# Side-chain replacements in a nanobody designed against ThiS

The target is the sulfur carrier protein ThiS from Vibrio.

Target sequence: MQIKINDQTYSFEDGLTLSAVIDRQTLPQSGSVYALNEQIIPKVNWEKTPLKDGDEIALFQVIAGG

Starting nanobody (VHH), numbered sequentially rather than by an antibody scheme: QVQLQESGGGLVQPGGSLRLSCAASGFTIRGYLMRWYRQAPGEEREFVAFIIISLGYINYADSVKGRFTISRDNGKNTLYLQMNSLKPEDTAVYFCVATRGYQPASWGQGTQVTVSS

In silico complex, binder last:
Amino acid sequence: MQIKINDQTYSFEDGLTLSAVIDRQTLPQSGSVYALNEQIIPKVNWEKTPLKDGDEIALFQVIAGG
Amino acid sequence: QVQLQESGGGLVQPGGSLRLSCAASGFTIRGYLMRWYRQAPGEEREFVAFIIISLGYINYADSVKGRFTISRDNGKNTLYLQMNSLKPEDTAVYFCVATRGYQPASWGQGTQVTVSS
């Protein structure tokens, strides 16, 4: 599946969650806001949010350093 | 190239109001986390408010909650800060700041706000 993170497109195997993509791309966890297709996904829901081909992830670092 | 220009600062009495503007050029603010910071002489820069433009997600420093309102006009590519019930301790240079992803923050030149009796 192809997933867009901010302005970059990445390829992943099917069936990954938002949590798995954050881990694989070493994306910041604390001090960050993640939106999937323009809907905010709270951290408690990252592990239970499946991704599909063409999904768009937006990352905002609202606190410096993470 | 990314440029931010603040305006709307000035001298105002306690209890008064001002509206700051931050005109952006060289980029579209829609994809950005936009912030207001302020700095009084001899002090560190202080966070005031932010907005994630595309989401409308907003946060304020406790010191300005209920008095300041951050907003935007995507058509004019402009960020605003409405400041009501101004106090002498709000006196500072106010900066507009833009960040996206891992890019370095872009800062405006600042606009002076002075609140005195």

All structures and outcomes described here are computed predictions, and none has been measured in a binding experiment.

## 1. G31D and L55F

The first step replaces binder residues G31 in CDR1 and L55 in CDR2, neither of which has assignable contacts because the starting design lacks a reliable pose. The variant ranks worse, and the starting design remains the parent sequence. The new pose is also uncertain, so contacts cannot explain the decline.

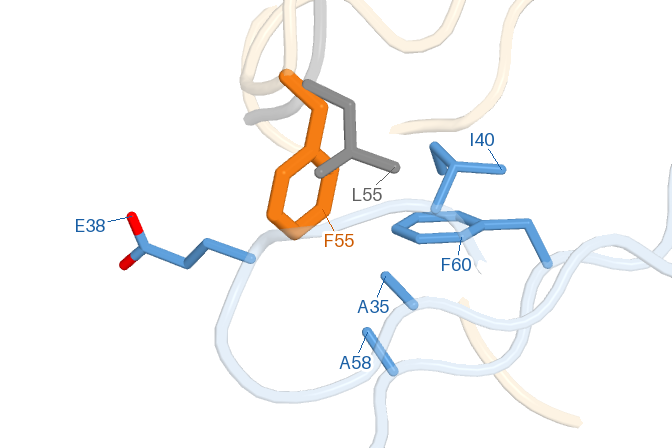
L55F near target A35, E38, I40 and F60, with the old side chain in gray, the new one in orange and target residues in blue. Each close-up shows one of several predicted models, with close polar atoms joined by dashes; the text counts only contacts that most of the models share.

## 2. G31K and Y102I

G31K in CDR1 is paired with Y102I in CDR3, again at positions with no defined contacts. Predicted binding is far stronger, and both replacements are carried forward. Binder I102 rests against target P28, while K31 only grazes target F60. A compact aliphatic side chain plausibly suits the nonpolar proline ring, although the contributions of the two replacements cannot be separated.

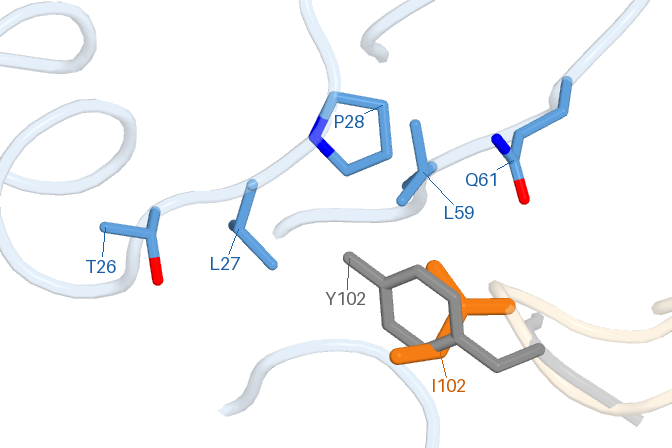
Y102I with target T26, L27, P28, L59 and Q61.

## 3. L55V

L55V shortens a CDR2 side chain that lies against target A35, E38, I40 and F60. The ranking is essentially unchanged, and the parent sequence keeps leucine. Valine still meets target E38 and I40 but no longer reaches A35 or F60, which suggests that leucine's extra reach adds little.

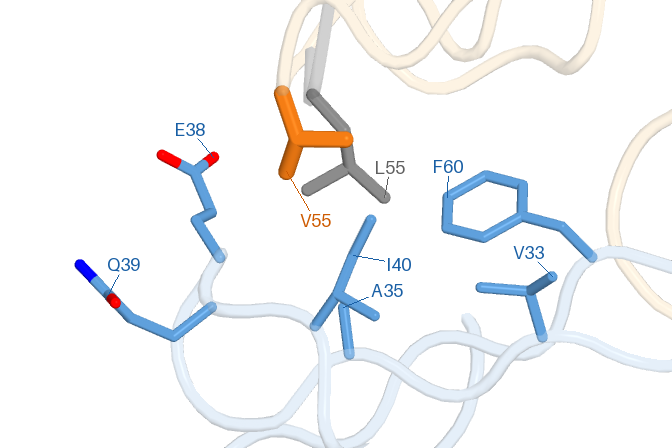
L55V with target V33, A35, E38, Q39, I40 and F60.

## 4. F50V and G101S

Binder F50 in CDR2, which contacts target V62, becomes valine, and G101 in CDR3, which brushes target N6, L59 and Q61, becomes serine. The pair ranks far worse and is discarded. The nanobody can no longer be placed with confidence. Loss of the aromatic surface against V62, crowding where glycine sat, or both could be responsible.

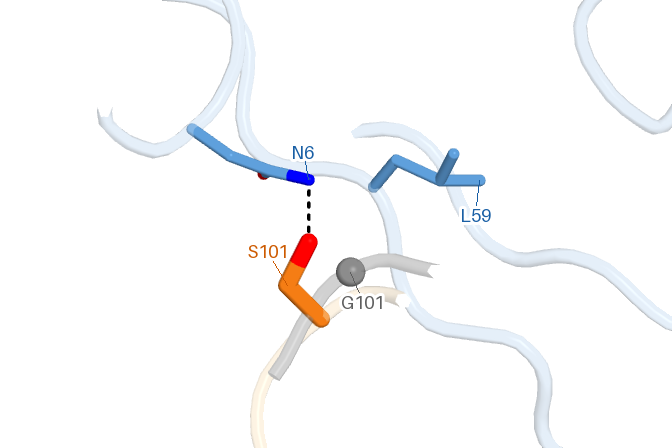
G101S with target N6 and L59.

## 5. I52T

I52T alters a CDR2 residue nestled among target V33, F60 and V62. Predicted binding is much weaker, so isoleucine stays. No dependable pose remains. Threonine retains the branched shape but is smaller and carries a hydroxyl group, probably a poor match for these hydrophobic neighbours.

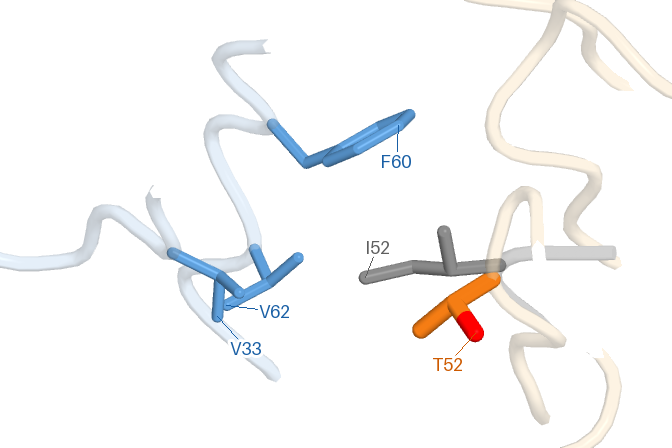
I52T, laid onto the pose of the parent sequence, with target V33, F60 and V62.

## 6. G101R

G101R puts a long, charged side chain where the CDR3 glycine lightly touches target N6, L59 and Q61. The replacement is expected to hurt and is not retained. R101 lies against target N6 and F60 and forms a salt bridge with D7, while binder I102 trades target P28 for L59. Binder R30 also loses its salt bridge to target E38, and binder L55 loses target F60. Accommodating arginine seems to disturb the interface by more than its new contacts repay.

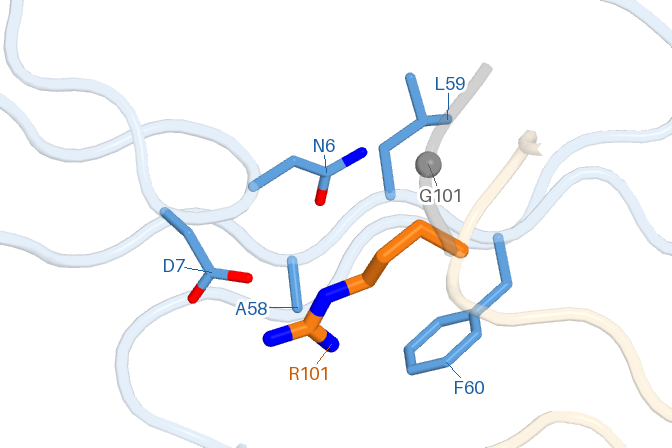
G101R with target N6, D7, A58, L59 and F60.

## 7. K31F and F50W

This step changes binder K31, in marginal contact with target F60, to phenylalanine, and binder F50, set against target V62, to tryptophan. The result ranks worse, leaving the parent sequence in place. Each new ring keeps only its predecessor's contact, and binder L55 disengages from target A35 and F60. The added bulk may shift the fit without reaching new partners, but neither replacement can be singled out.

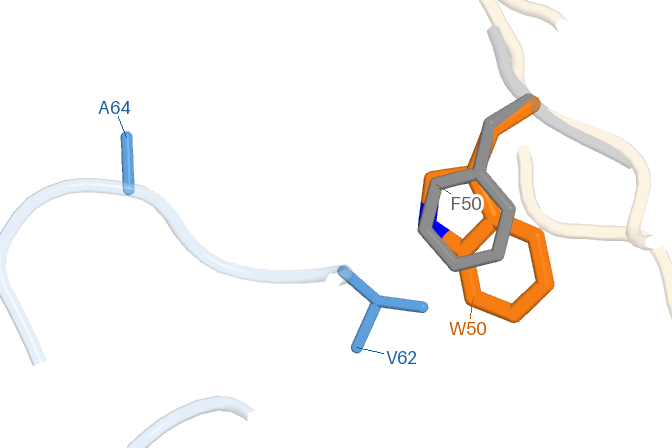
F50W with target V62 and A64.

## 8. R30I

Binder R30 in CDR1, which forms a salt bridge with target E38, is replaced by isoleucine. Predicted binding weakens, and arginine is kept. I30 has no persistent contact with the target. The likely cost is the lost charge pair, which a shorter, nonpolar side chain cannot supply.

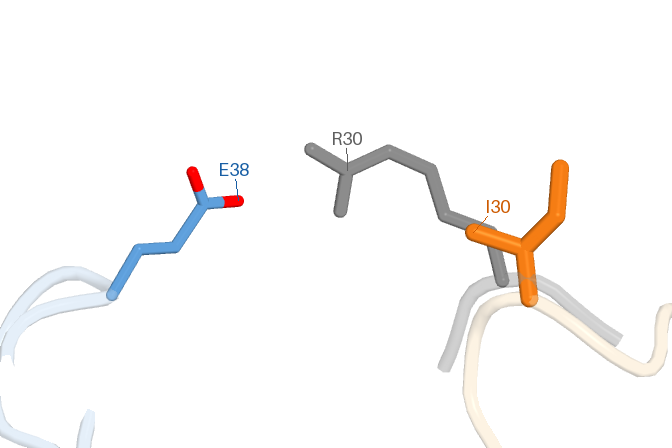
R30I with target E38.

## 9. L33G and L55H

L33G removes a CDR1 side chain that meets target V62, and L55H replaces the leucine lying against target A35, E38, I40 and F60. Together they are expected to hurt greatly, and neither is adopted. The pose becomes too uncertain to assign contacts. Glycine may leave a gap beside V62, and polar histidine may suit its largely nonpolar surroundings poorly, but the two effects are confounded.

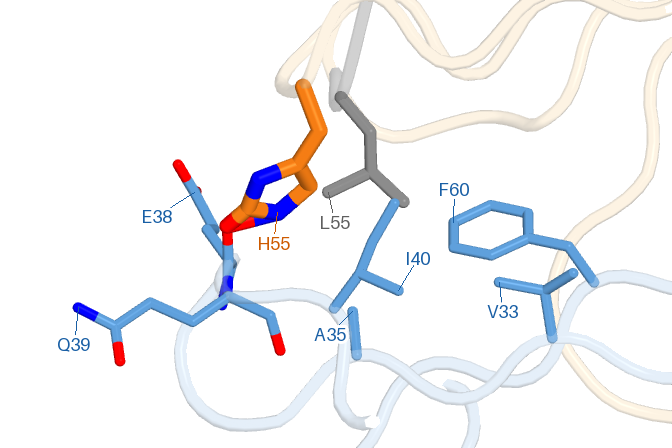
L55H with target V33, A35, E38, Q39, I40 and F60.

## 10. L33Y and S54D

Binder L33, in contact with target V62, becomes tyrosine, while S54 in CDR2, which skims target E38 and F60, becomes aspartate. This variant ranks far worse than the parent sequence and is dropped. It has no reliable placement on the target. Tyrosine may be too large for the space beside V62, and aspartate may be repelled by E38; either could account for the result.

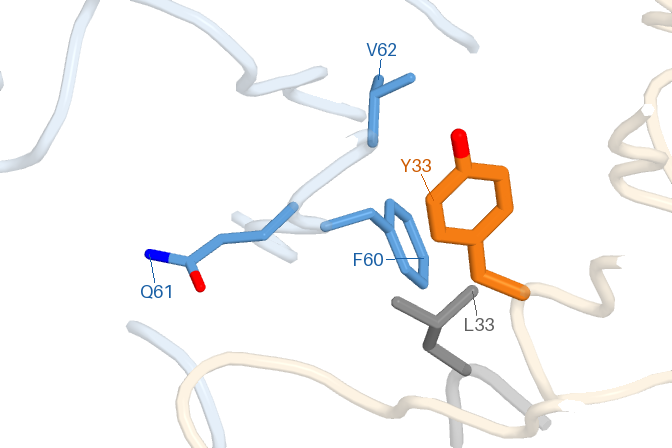
L33Y with target F60, Q61 and V62.

## 11. R100W

R100W replaces a CDR3 arginine that lies along target D7 and forms a salt bridge with it. Predicted binding is stronger, and the variant becomes the parent sequence. W100 contacts target N6, D7 and F60 and makes a hydrogen bond to the backbone of N6. The indole offers both a broad surface and a hydrogen-bond donor, which together appear to outweigh the lost charge pair.

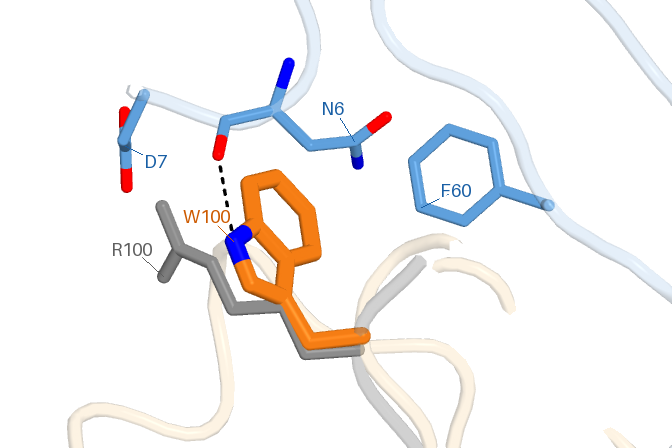
R100W with target N6, D7 and F60.

## 12. L33F

L33F exchanges the CDR1 leucine on target V62 for an aromatic residue. The design ranks far worse, so leucine is retained. The complex is no longer modelled with confidence. Because phenylalanine is also hydrophobic, the position probably depends on size and shape, a reading consistent with the glycine and tyrosine variants.

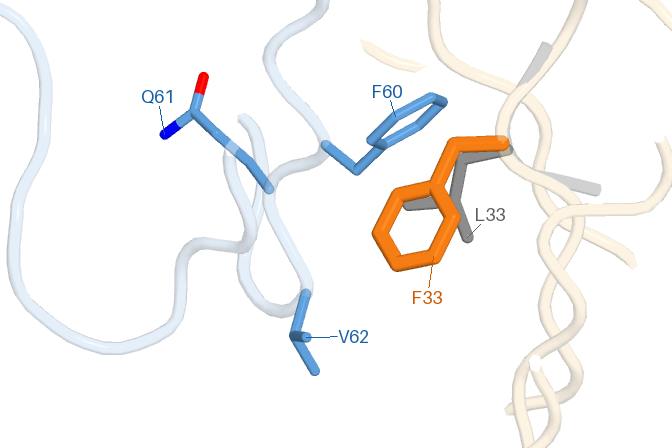
L33F with target F60, Q61 and V62.

## 13. L55V and A105S

L55V recurs, now with A105S in CDR3. In the parent sequence, L55 contacts target A35, E38, I40 and F60, whereas A105 has no lasting partner on the target. The combination is expected to help, and both replacements are carried forward.

V55 keeps target E38 and I40, and S105 makes no stable contact. Binder W100 loses its hydrogen bond to target N6 and its contact with F60. These changes do not explain the gain. L55V alone is neutral in step 3, but the parent sequence has since changed, so the credit cannot simply go to A105S.

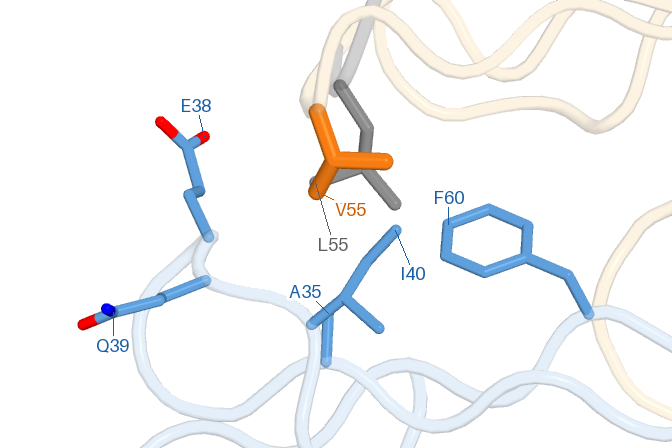
L55V with target A35, E38, Q39, I40 and F60.

## 14. Y57M

Y57M replaces a CDR2 tyrosine that sits against target V33 and I40. The variant ranks better and takes over as the parent sequence. M57 touches the same residues, while binder W100 regains its hydrogen bond to the target N6 backbone and binder I52 loses contact with target V33. Flexible methionine may conform to this aliphatic patch more readily than a rigid ring does.

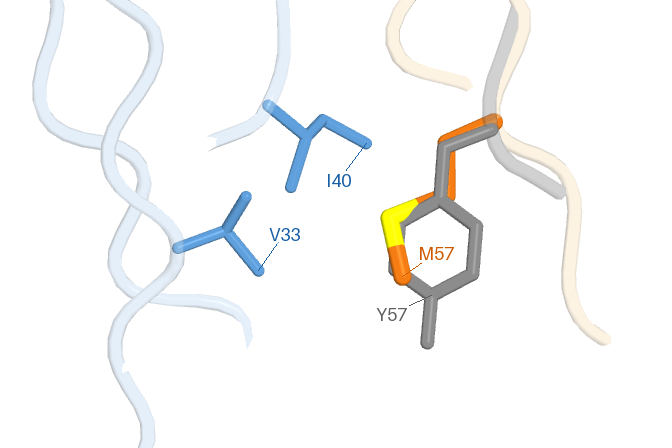
Y57M with target V33 and I40.

## 15. K31R and L33R

Arginine replaces both binder K31, which in the current parent sequence forms a salt bridge with target D7, and binder L33, which rests on target V62. Predicted binding is far weaker, and the pair is rejected.

R31 preserves the salt bridge. R33 still touches target V62 and adds hydrogen bonds to the backbone of target Q61 and G66. Binder F47 gains contact with target G65 and G66, but binder I102 leaves target P28. Given the other variants at position 33, a long, charged side chain in leucine's place is the likelier cause, although it is not tested alone.

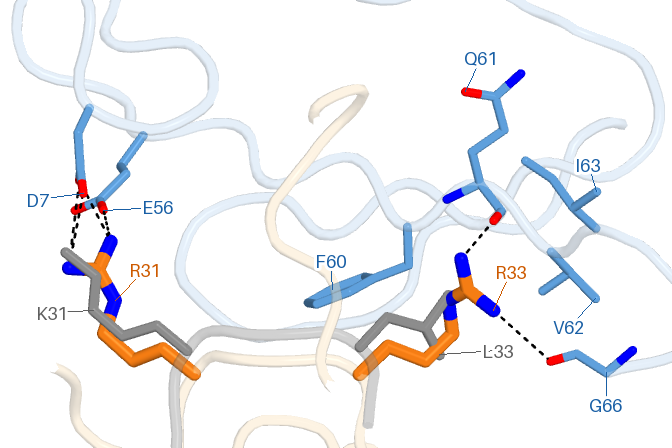
L33R and K31R with target residues including D7, F60, Q61, V62 and G66.

## 16. V55L and G101Q

Binder V55, which contacts target E38 and I40, reverts to leucine, and G101, just within reach of target N6, L59 and Q61, becomes glutamine. The variant ranks far worse, and the parent sequence stands.

L55 recovers contact with target A35 and F60, and Q101 meets target N6 and hydrogen-bonds to D7. However, binder K31 loses its salt bridge to D7, and binder W100 loses both its packing and its hydrogen bond with N6. Glutamine may displace these neighbours from their partners. That would agree with the other replacements of G101, though V55L may also contribute.

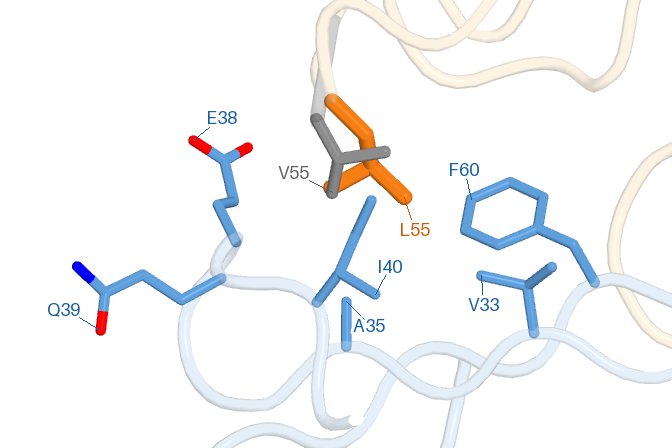
V55L with target V33, A35, E38, Q39, I40 and F60.

## Final design and interface preferences

The best design comes from step 14 and carries G31K, L55V, Y57M, R100W, Y102I and A105S. It ranks far better than the starting design, and its interface is predicted with confidence.

Final sequence: QVQLQESGGGLVQPGGSLRLSCAASGFTIRKYLMRWYRQAPGEEREFVAFIIISVGMINYADSVKGRFTISRDNGKNTLYLQMNSLKPEDTAVYFCVATWGIQPSSWGQGTQVTVSS

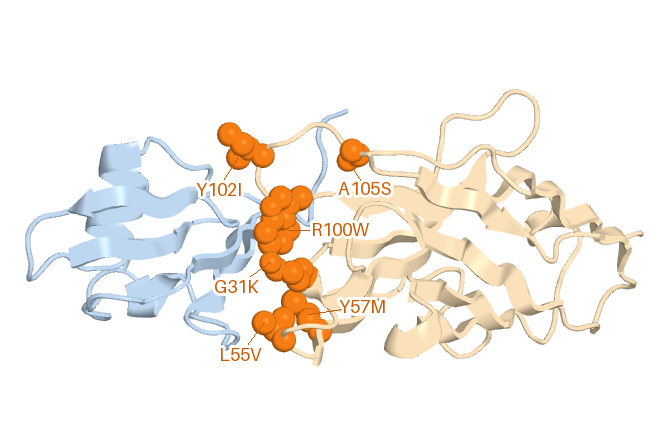
The final complex, with the target in pale blue, the binder in pale orange and side chains that differ from the start as orange spheres.

The predictions favor a closely fitted hydrophobic centre, with binder L33 and F50 on target V62 and binder I52 on target F60. Beside it, target I40 is met by valine or leucine at binder position 55 and by position 57, where methionine is preferred to tyrosine and also covers target V33. Basic CDR1 residues complement the target's acids, R30 pairing with E38 and K31 with D7. In CDR3, the favored arrangement is tryptophan at 100 against target N6 and D7, glycine at 101, and isoleucine at 102 against target P28.

Single replacements argue against an aromatic ring at binder position 33, a small polar residue at 52, loss of the arginine at 30 and a large side chain at 101. Acidic residues at 31 or 54, histidine or phenylalanine at 55, and a smaller or larger residue at 50 are also suspect, although they appear only in paired replacements. Every variant that alters L33 or G101 ranks worse, even when it adds hydrogen bonds or a salt bridge, so the predictions favor preserving the fit at these positions over adding contacts that displace existing ones.